# Substitutions in a minibinder against a DUF7344 domain-containing protein

The target was a DUF7344 domain-containing protein from Halobacteriales.

Target sequence: MSNSEEALSALYHALRAPRRRAVIHFLQQNDDEVITTRELARQIASREQGLTDQQATGEPYRNVYNALSQTHLPTLARAGIIIYDPQRQTVLHGKRFELAALLLEINTPTVKTFGSMTEENDDDPHNHR

Starting binder sequence: SVDIREFLNDEGRRLYARREELVDRILEVVKNHPKAQALKDAFDQSDRNAAAAVAARPPEQRAQIAVIILTFQVQFLEGTLPTAEPDFGGMNQ

The predicted pose of the binder on its target:
């Protein structure tokens, strides 16, 4: 497998989880700034629960925060999509961010439809939700 | 609207043919699923999105961008097919 094929395979794996796709979406909205894991968790929890940004607290927030810090942000970082600092809990665009965002945008119809059909399984050992 | 096949080199044509084979296999697997038509439409839309993305690039870059996009699409479809790889007892989808 060529180095390019390995990189694309890592991008494919990274883009399979809805929460990882949501991270990319929110980072596109803040492409010039560092964003914190806390802010990402607040945004994702609000979207998943129908909560407003002003109400993203408690167990829904903590669930998302823990999943991001333990699983999703490391996975995105290994794929080169983000730069994740686990000590500061900060996230920046990685070297492959623009490619990942493009591939996601192109394939969104397919990815969303598969998600609605196959019920997202926990293929990630640490939970992909 | 543009057709991505307008931009393909030999590698791109092989990848396109592989993608179409995988799409056909997936649609056969899910032919009785209530969302089978939605999935077919989604494949068609993603193909149009890919063509538009390639056409937006400078002409000298189009063949290689198409290869990148099609490689990703093929890998995604191979990873989602239940029977695309040997079955090891149903531990994964």
């Amino acid at each position: 497998m060529s180095n390019s094929e390995e990189a694309l395979s890592a991008l494919y794996h990274a883009l399979r989880a809805p929460r990882r796709r949501a991270v990319i979406h929110f980072l596109q909205q803040n492409d010039d700034e560092v964003i914190t894991t806390r802010e990402l968790a607040r945004q994702i929890a609000s979207r998943e629960q129908g909560l407003t940004d002003q109400q993203a607290t408690g167990e829904p927030y903590r669930n998302v925060y823990n999943a991001l810090s333990q699983t999703h942000l490391p996975t995105l970082a290994r794929a080169g999509i983000i730069i994740y600092d686990p000590q500061r809990q900060t996230v920046l665009h990685g070297k492959r961010f623009e490619l990942a965002a493009l591939l996601l945008e192109i394939n969104t119809p397919t990815v969303k439809t598969f998600g609605s059909m196959t019920e997202e399984n926990d293929d990630d050992p640490h939970n992909h939700r | 609207s543009v057709d991505i096949r307008e931009f393909l080199n030999d590698e791109g044509r092989r990848l396109y043919a592989r993608r179409e084979e995988l799409v056909d296999r997936i649609l056969e697997v899910v032919k009785n699923h209530p969302k089978a038509q939605a999935l077919k439409d989604a494949f068609d839309q993603s193909d149009r999105n890919a063509a538009a993305a390639v056409a937006a690039r400078p002409p000298e870059q189009r063949a290689q961008i198409a290869v990148i996009i099609l490689t990703f699409q093929v890998q995604f479809l191979e990873g989602t097919l239940p029977t695309a790889e040997p079955d090891f007892g149903g531990m994964n989808q």

All structures and effects on binding described here were computed, and none has been tested by experiment.

## Binder helix 2 and the loop before it

The first mutant had leucine in place of Ala50, and the prediction was that it bound far more weakly than the starting design. Both side chains, on binder helix 2, only grazed the target's Ile106, and the binder's Gln45 lost its contact with target Pro109. The extra bulk bought no new packing and may have disturbed how the helix sat.

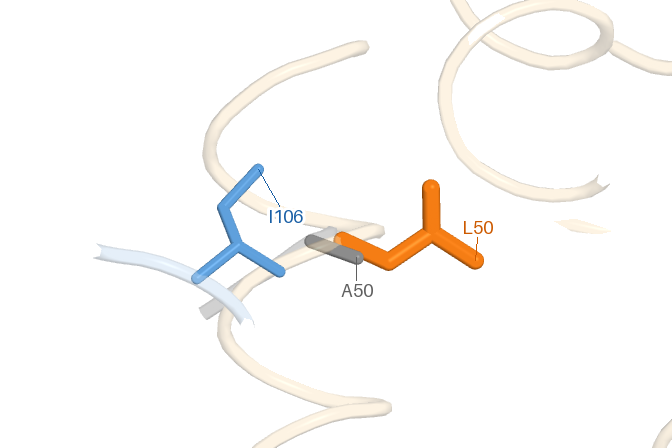
Leucine in place of binder Ala50 beside target Ile106, with the old side chain gray, the new one orange and the target blue. Throughout, dashed lines are the polar contacts of just the one model drawn; the description keeps to bonds found in a majority of the models.

With asparagine in place of Leu39 and histidine in place of Ser46, predicted affinity fell steeply. Leu39 had lain against the target's Thr113, Phe114 and Met117, while Ser46 had hydrogen-bonded to its Thr110 and the backbone of its Ile106. The mutant could not be placed reliably on the target. A histidine ring may fit poorly in serine's niche, but neither substitution was tested alone.

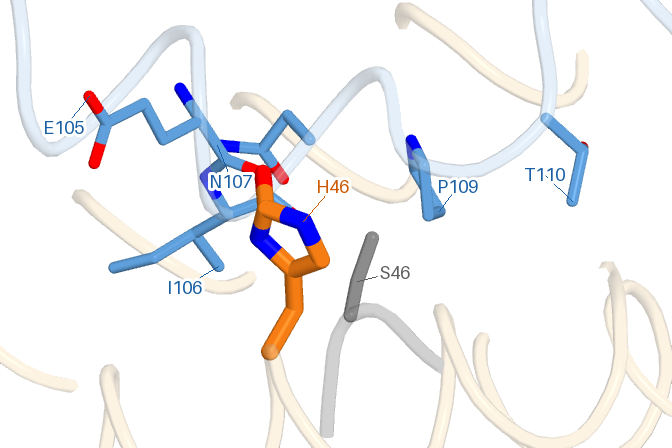
Histidine in place of binder Ser46, near target Ile106, Asn107, Pro109 and Thr110.

Introducing tyrosine in place of Lys35 and tryptophan in place of Ala50 greatly decreased computed affinity. From the loop before helix 2, Lys35 had hydrogen-bonded to target Ser116 and touched target Met117. No dependable model of the complex emerged, though the result agreed with the earlier hint that binder position 50 had little room.

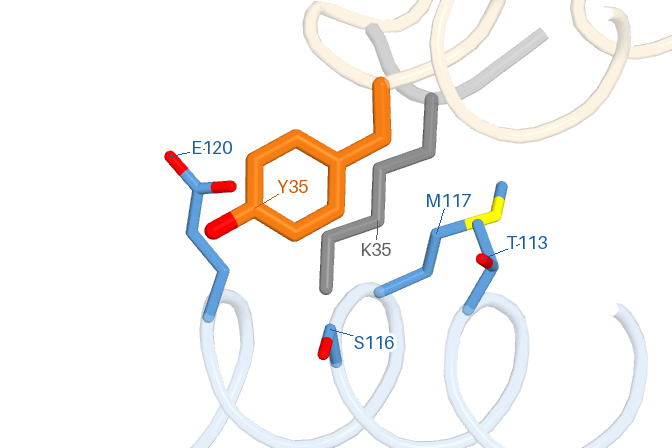
Tyrosine in place of binder Lys35, near target Ser116 and Met117.

## Binder Phe72 and the loops

Taken together, glutamate in place of His33 and leucine in place of Phe72 appeared to disfavor modeled binding strongly. His33, in a loop, had touched target Met117, and Phe72, on helix 3, had nestled among the target's Tyr12, Leu15 and Leu103. The new arrangement was uncertain. Either a charge beside methionine or a smaller side chain in a hydrophobic cluster could have been costly.

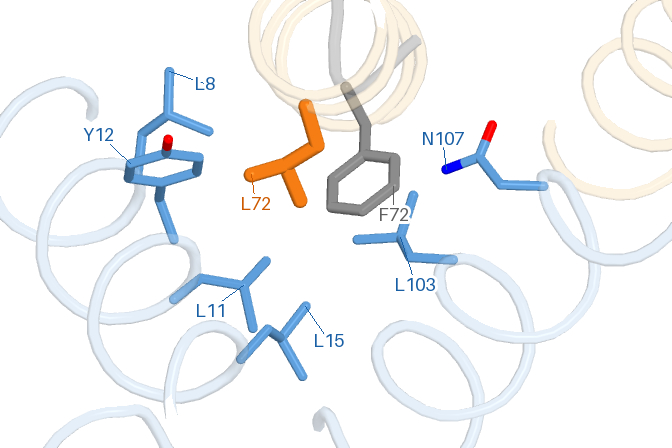
Leucine in place of binder Phe72, among target Tyr12, Leu15 and Leu103.

The predicted effect of isoleucine in place of Ala50 and valine in place of Gln93 was strongly negative. Gln93, the binder's last residue, had made no lasting contact with the target, and the mutant found no convincing position. Suspicion therefore fell on the larger side chain at position 50, next to target Ile106, although the valine could not be cleared.

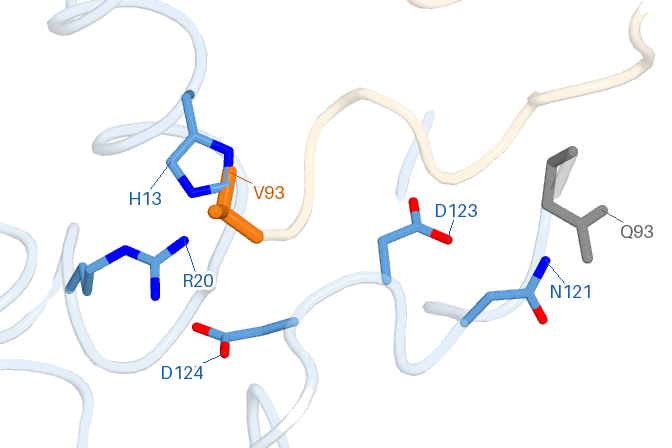
Valine in place of binder Gln93, overlaid on the earlier design's pose, with target His13, Arg20 and Asn121.

For valine in place of Phe72, the expectation was much weaker binding. Valine kept contact with the target's Leu103 and picked up its Leu8, but no longer reached its Tyr12 or Leu15. This single substitution showed that the position mattered, probably because a short, branched side chain cannot span the surface that a phenyl ring covers.

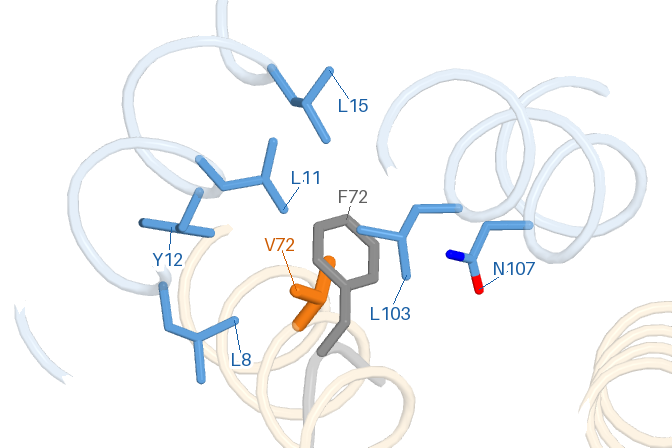
Valine in place of binder Phe72, among target Leu8, Tyr12, Leu15 and Leu103.

## The target surface from Pro109 to Met117

With proline in place of Leu39 and leucine in place of Ala42, modeled affinity went far down. On helix 2, Ala42 had rested against target Pro109, and Leu39 against the patch around target Phe114. The mutant gave no trustworthy contacts to compare. Proline lacks the backbone amide hydrogen that helices rely on, and leucine may have crowded the target, so either could have been responsible.

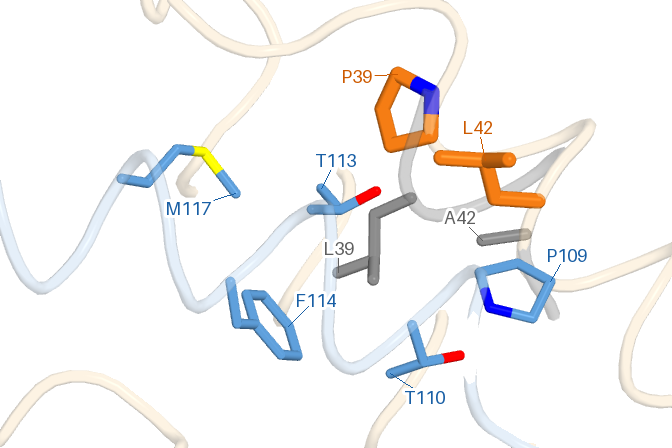
Leucine in place of binder Ala42 and proline in place of binder Leu39, facing target Pro109, Thr113, Phe114 and Met117.

Introducing isoleucine in place of Ala42 and methionine in place of Gln93 sharply reduced predicted affinity. Again the binder had no well-defined position on the target. Of the two original residues, only Ala42 had made a steady contact, which suggested that the close approach to target Pro109 needed a small side chain.

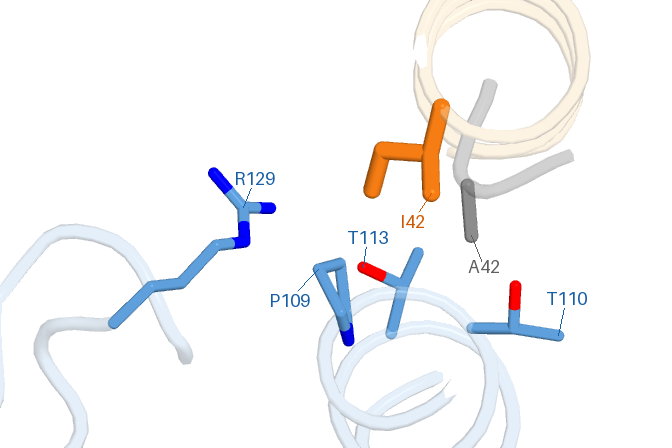
Isoleucine in place of binder Ala42, near target Pro109, Thr110 and Thr113.

Taken as a pair, alanine in place of Ile26 and isoleucine in place of Val30 appeared neutral for computed binding, and they were not kept. Both lay on helix 1. Alanine gave up the contact with target Phe114, while the new isoleucine touched target Met117 as valine had. The binder's Leu81 now met that Phe114 ring, perhaps making up for the loss.

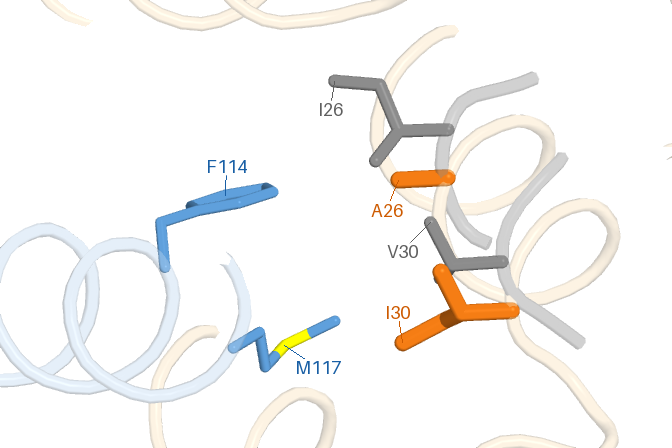
Isoleucine in place of binder Val30 and alanine in place of binder Ile26, with target Phe114 and Met117.

The effect of histidine in place of Leu39 and leucine in place of Gly79 on predicted binding was negative. Histidine retained the target's Thr113 and Met117 but lost its Phe114, and binder His33 and Lys35 both came away from target Met117. On helix 3, the new leucine leaned on target Tyr12, which glycine had only brushed. That gain apparently did not cover the losses, though the two substitutions could not be judged separately.

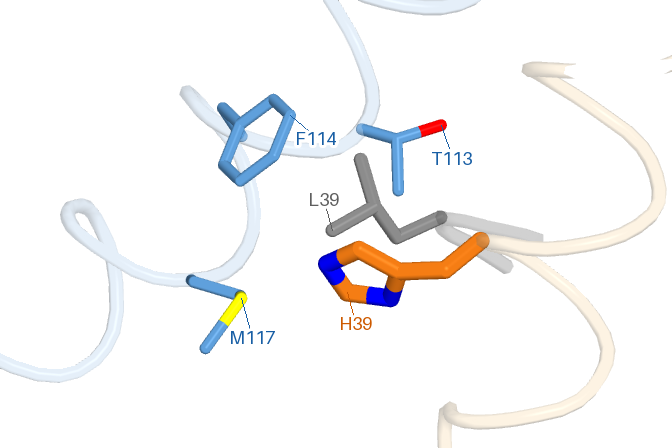
Histidine in place of binder Leu39, beside target Thr113, Phe114 and Met117.

## Binder helices 2 and 3 side by side

For glutamate in place of Ala42 with leucine in place of Gln75, the forecast was far weaker binding, so the starting design remained the best design so far. Gln75, on helix 3, had only skimmed the target's Glu5, Leu8, Ser9 and Tyr12. The mutant's contacts could not be established, but a long, charged side chain seemed a poor replacement for a methyl group against target Pro109.

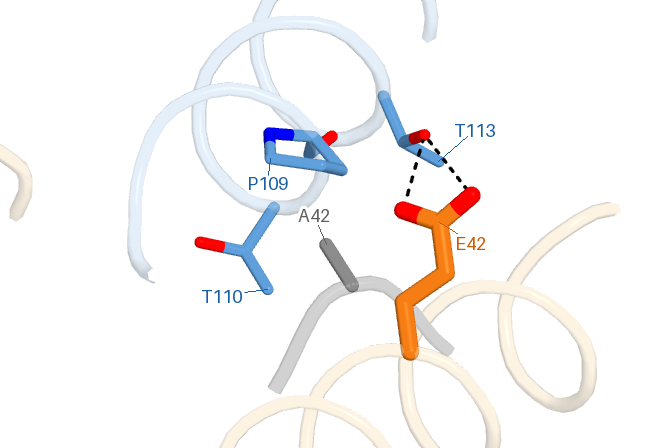
Glutamate in place of binder Ala42, near target Pro109, Thr110 and Thr113.

With serine in place of Leu39 and leucine in place of Gln75, predicted affinity went up, and this mutant became the best design so far. Leu75 settled against the target's Leu8 and Tyr12, giving them a nonpolar partner where glutamine had hardly engaged. Ser39 kept only target Phe114. Binder Val30 also lost its packing against target Met117, as did binder Lys35 against target Ser116.

The contacts pointed to Leu75 as the likelier source of the gain, although it was never tested alone. Its presence here also made Glu42 the likelier problem in the preceding mutant.

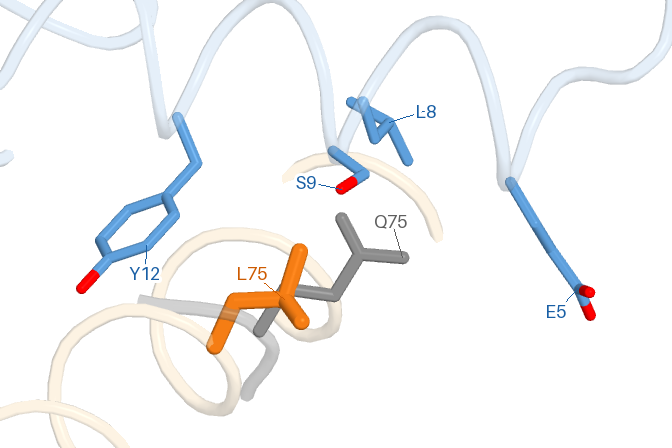
Leucine in place of binder Gln75, facing target Glu5, Leu8, Ser9 and Tyr12.

Introducing leucine in place of Phe76 into that design increased its computed affinity, and the substitution was carried forward. Like phenylalanine, leucine reached from helix 3 to the target's Tyr12, Thr110 and Val111, but it exchanged target Phe114 for Asn107. A smaller, more flexible hydrophobic side chain may have fitted between the target's helices more comfortably than a rigid ring.

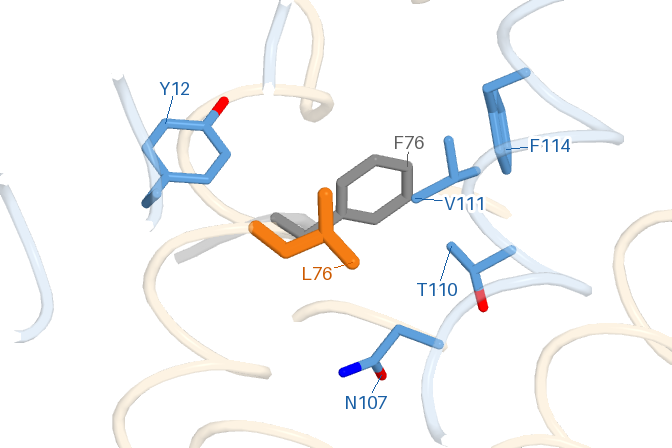
Leucine in place of binder Phe76, among target Tyr12, Asn107, Thr110, Val111 and Phe114.

Taken together, aspartate in place of Asn49 and valine in place of Leu76 were predicted to disfavor binding heavily. On helix 2, Asn49 had hydrogen-bonded to the backbone of target Ile106. Aspartate, whose charged side chain has no hydrogen to donate, kept only the packing. Valine lost the target's Tyr12 and Thr110 and scarcely reached its Asn107 and Val111, suggesting that it was too short.

The whole binder also shifted. It gained contacts with the target's Leu102 and Met117 but lost others, including the hydrogen bond from binder Ser46 to target Thr110. Either substitution could have driven the movement.

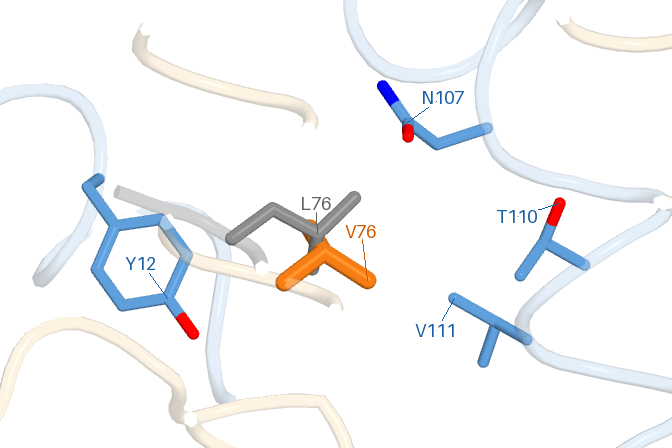
Valine in place of binder Leu76, near target Tyr12, Asn107, Thr110 and Val111.

The modeled effect of methionine in place of Ser39 was about neutral, so serine stayed. Methionine added the target's Thr110, Thr113 and Met117 to the existing Phe114 contact. Binder Val30, Lys35 and Leu77 gained contacts too, while binder Leu76 lost target Thr110. The contacts did not explain why this broader packing brought no benefit.

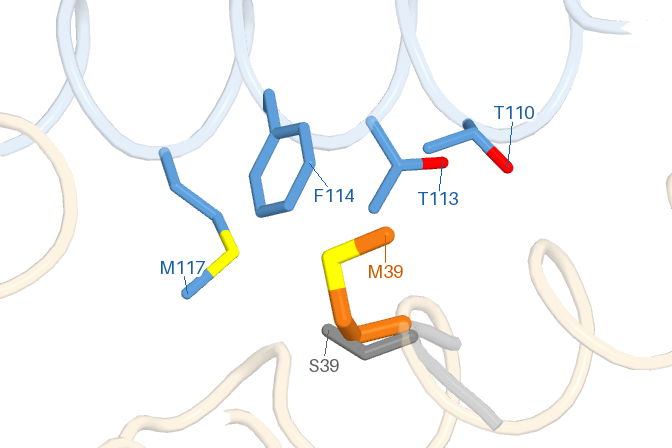
Methionine in place of binder Ser39, beside target Thr110, Thr113, Phe114 and Met117.

Leucine in place of Phe72 and tryptophan in place of Gly79 were expected to weaken binding greatly. In the best design so far, Phe72 touched the target's Leu11, Tyr12, Leu15, Leu103 and Asn107, and leucine lost Leu11 and Asn107 from that set. Tryptophan reached target Arg16.

Contacts changed all along helix 3. Binder Ile68 gained target Tyr12 and Leu103, but binder Thr71 and Leu75 left target Leu8, and binder Leu76 left target Tyr12. The missing phenyl ring, the bulky indole or both may have unseated the helix.

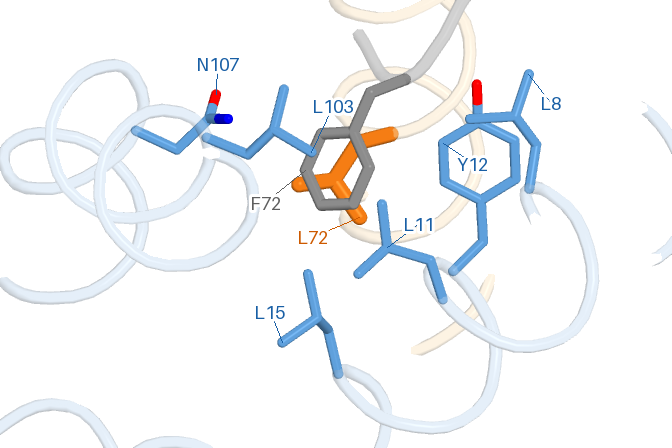
Leucine in place of binder Phe72, with target Leu11, Tyr12, Leu15, Leu103 and Asn107.

## Polar side chains near target Thr110 and Ser116

With aspartate in place of Ser46, predicted affinity held roughly steady, and serine was retained. Aspartate preserved the hydrogen bond to target Thr110, added one to that residue's backbone, and lay against the target's Asn107 and Pro109. The cost of drawing a charged group out of water may have canceled those gains.

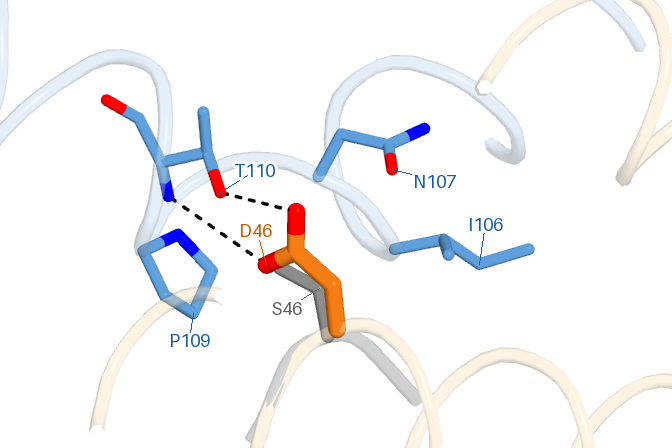
Aspartate in place of binder Ser46, near target Ile106, Asn107, Pro109 and Thr110.

Introducing phenylalanine in place of Lys35 left computed affinity essentially unchanged, and the substitution was not adopted. In the best design so far, this loop lysine had no persistent contact with the target, and phenylalanine made none either. A hydrophobic ring presumably had little to offer without a surface to cover.

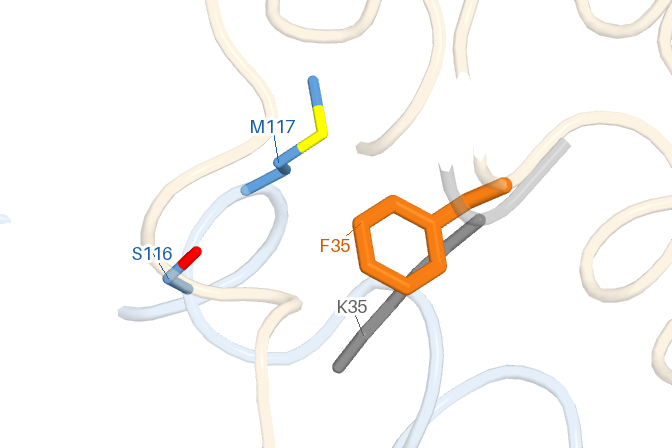
Phenylalanine in place of binder Lys35, with target Ser116 and Met117.

## The interface as a whole

The best design overall had serine in place of Leu39, leucine in place of Gln75 and leucine in place of Phe76. Its predicted binding was far better than that of the starting design, and its interface was modeled with confidence.

Final binder sequence: SVDIREFLNDEGRRLYARREELVDRILEVVKNHPKAQASKDAFDQSDRNAAAAVAARPPEQRAQIAVIILTFQVLLLEGTLPTAEPDFGGMNQ

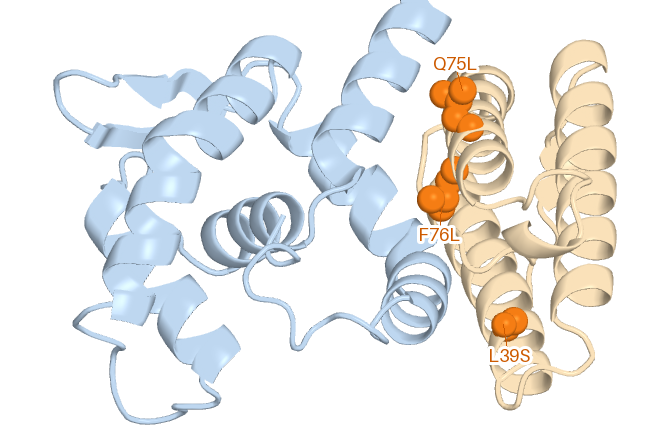
The final complex, with the target pale blue, the binder pale orange and the side chains that differ from the start as orange spheres.

The predictions favored a hydrophobic face on binder helix 3, with each side chain sized to its site. Position 72 did best with phenylalanine, spanning the target's Leu11, Tyr12, Leu15 and Leu103. Position 76 preferred leucine to phenylalanine, and leucine at 75 probably helped by covering the target's Leu8 and Tyr12. Amid this packing, binder Gln73, which was never varied, hydrogen-bonded to target Asn107.

On binder helix 2, the predictions favored keeping alanine at 42 and 50, a compact hydrogen-bonding residue such as serine or aspartate at 46 for target Thr110, and asparagine at 49 for the backbone of target Ile106. Binder Phe43, also unvaried, lay against the target's Thr110 and Phe114. The binder's edge was more forgiving, with serine and methionine about equal at 39, as were lysine and phenylalanine at 35.

The clearest things to avoid in the binder, according to the models, were leucine at 50 and valine at 72. Paired substitutions gave less certain warnings against larger residues at 42 and 79, other bulky residues at 50, proline, histidine or asparagine at 39, histidine at 46, aspartate at 49, leucine at 72 and valine at 76.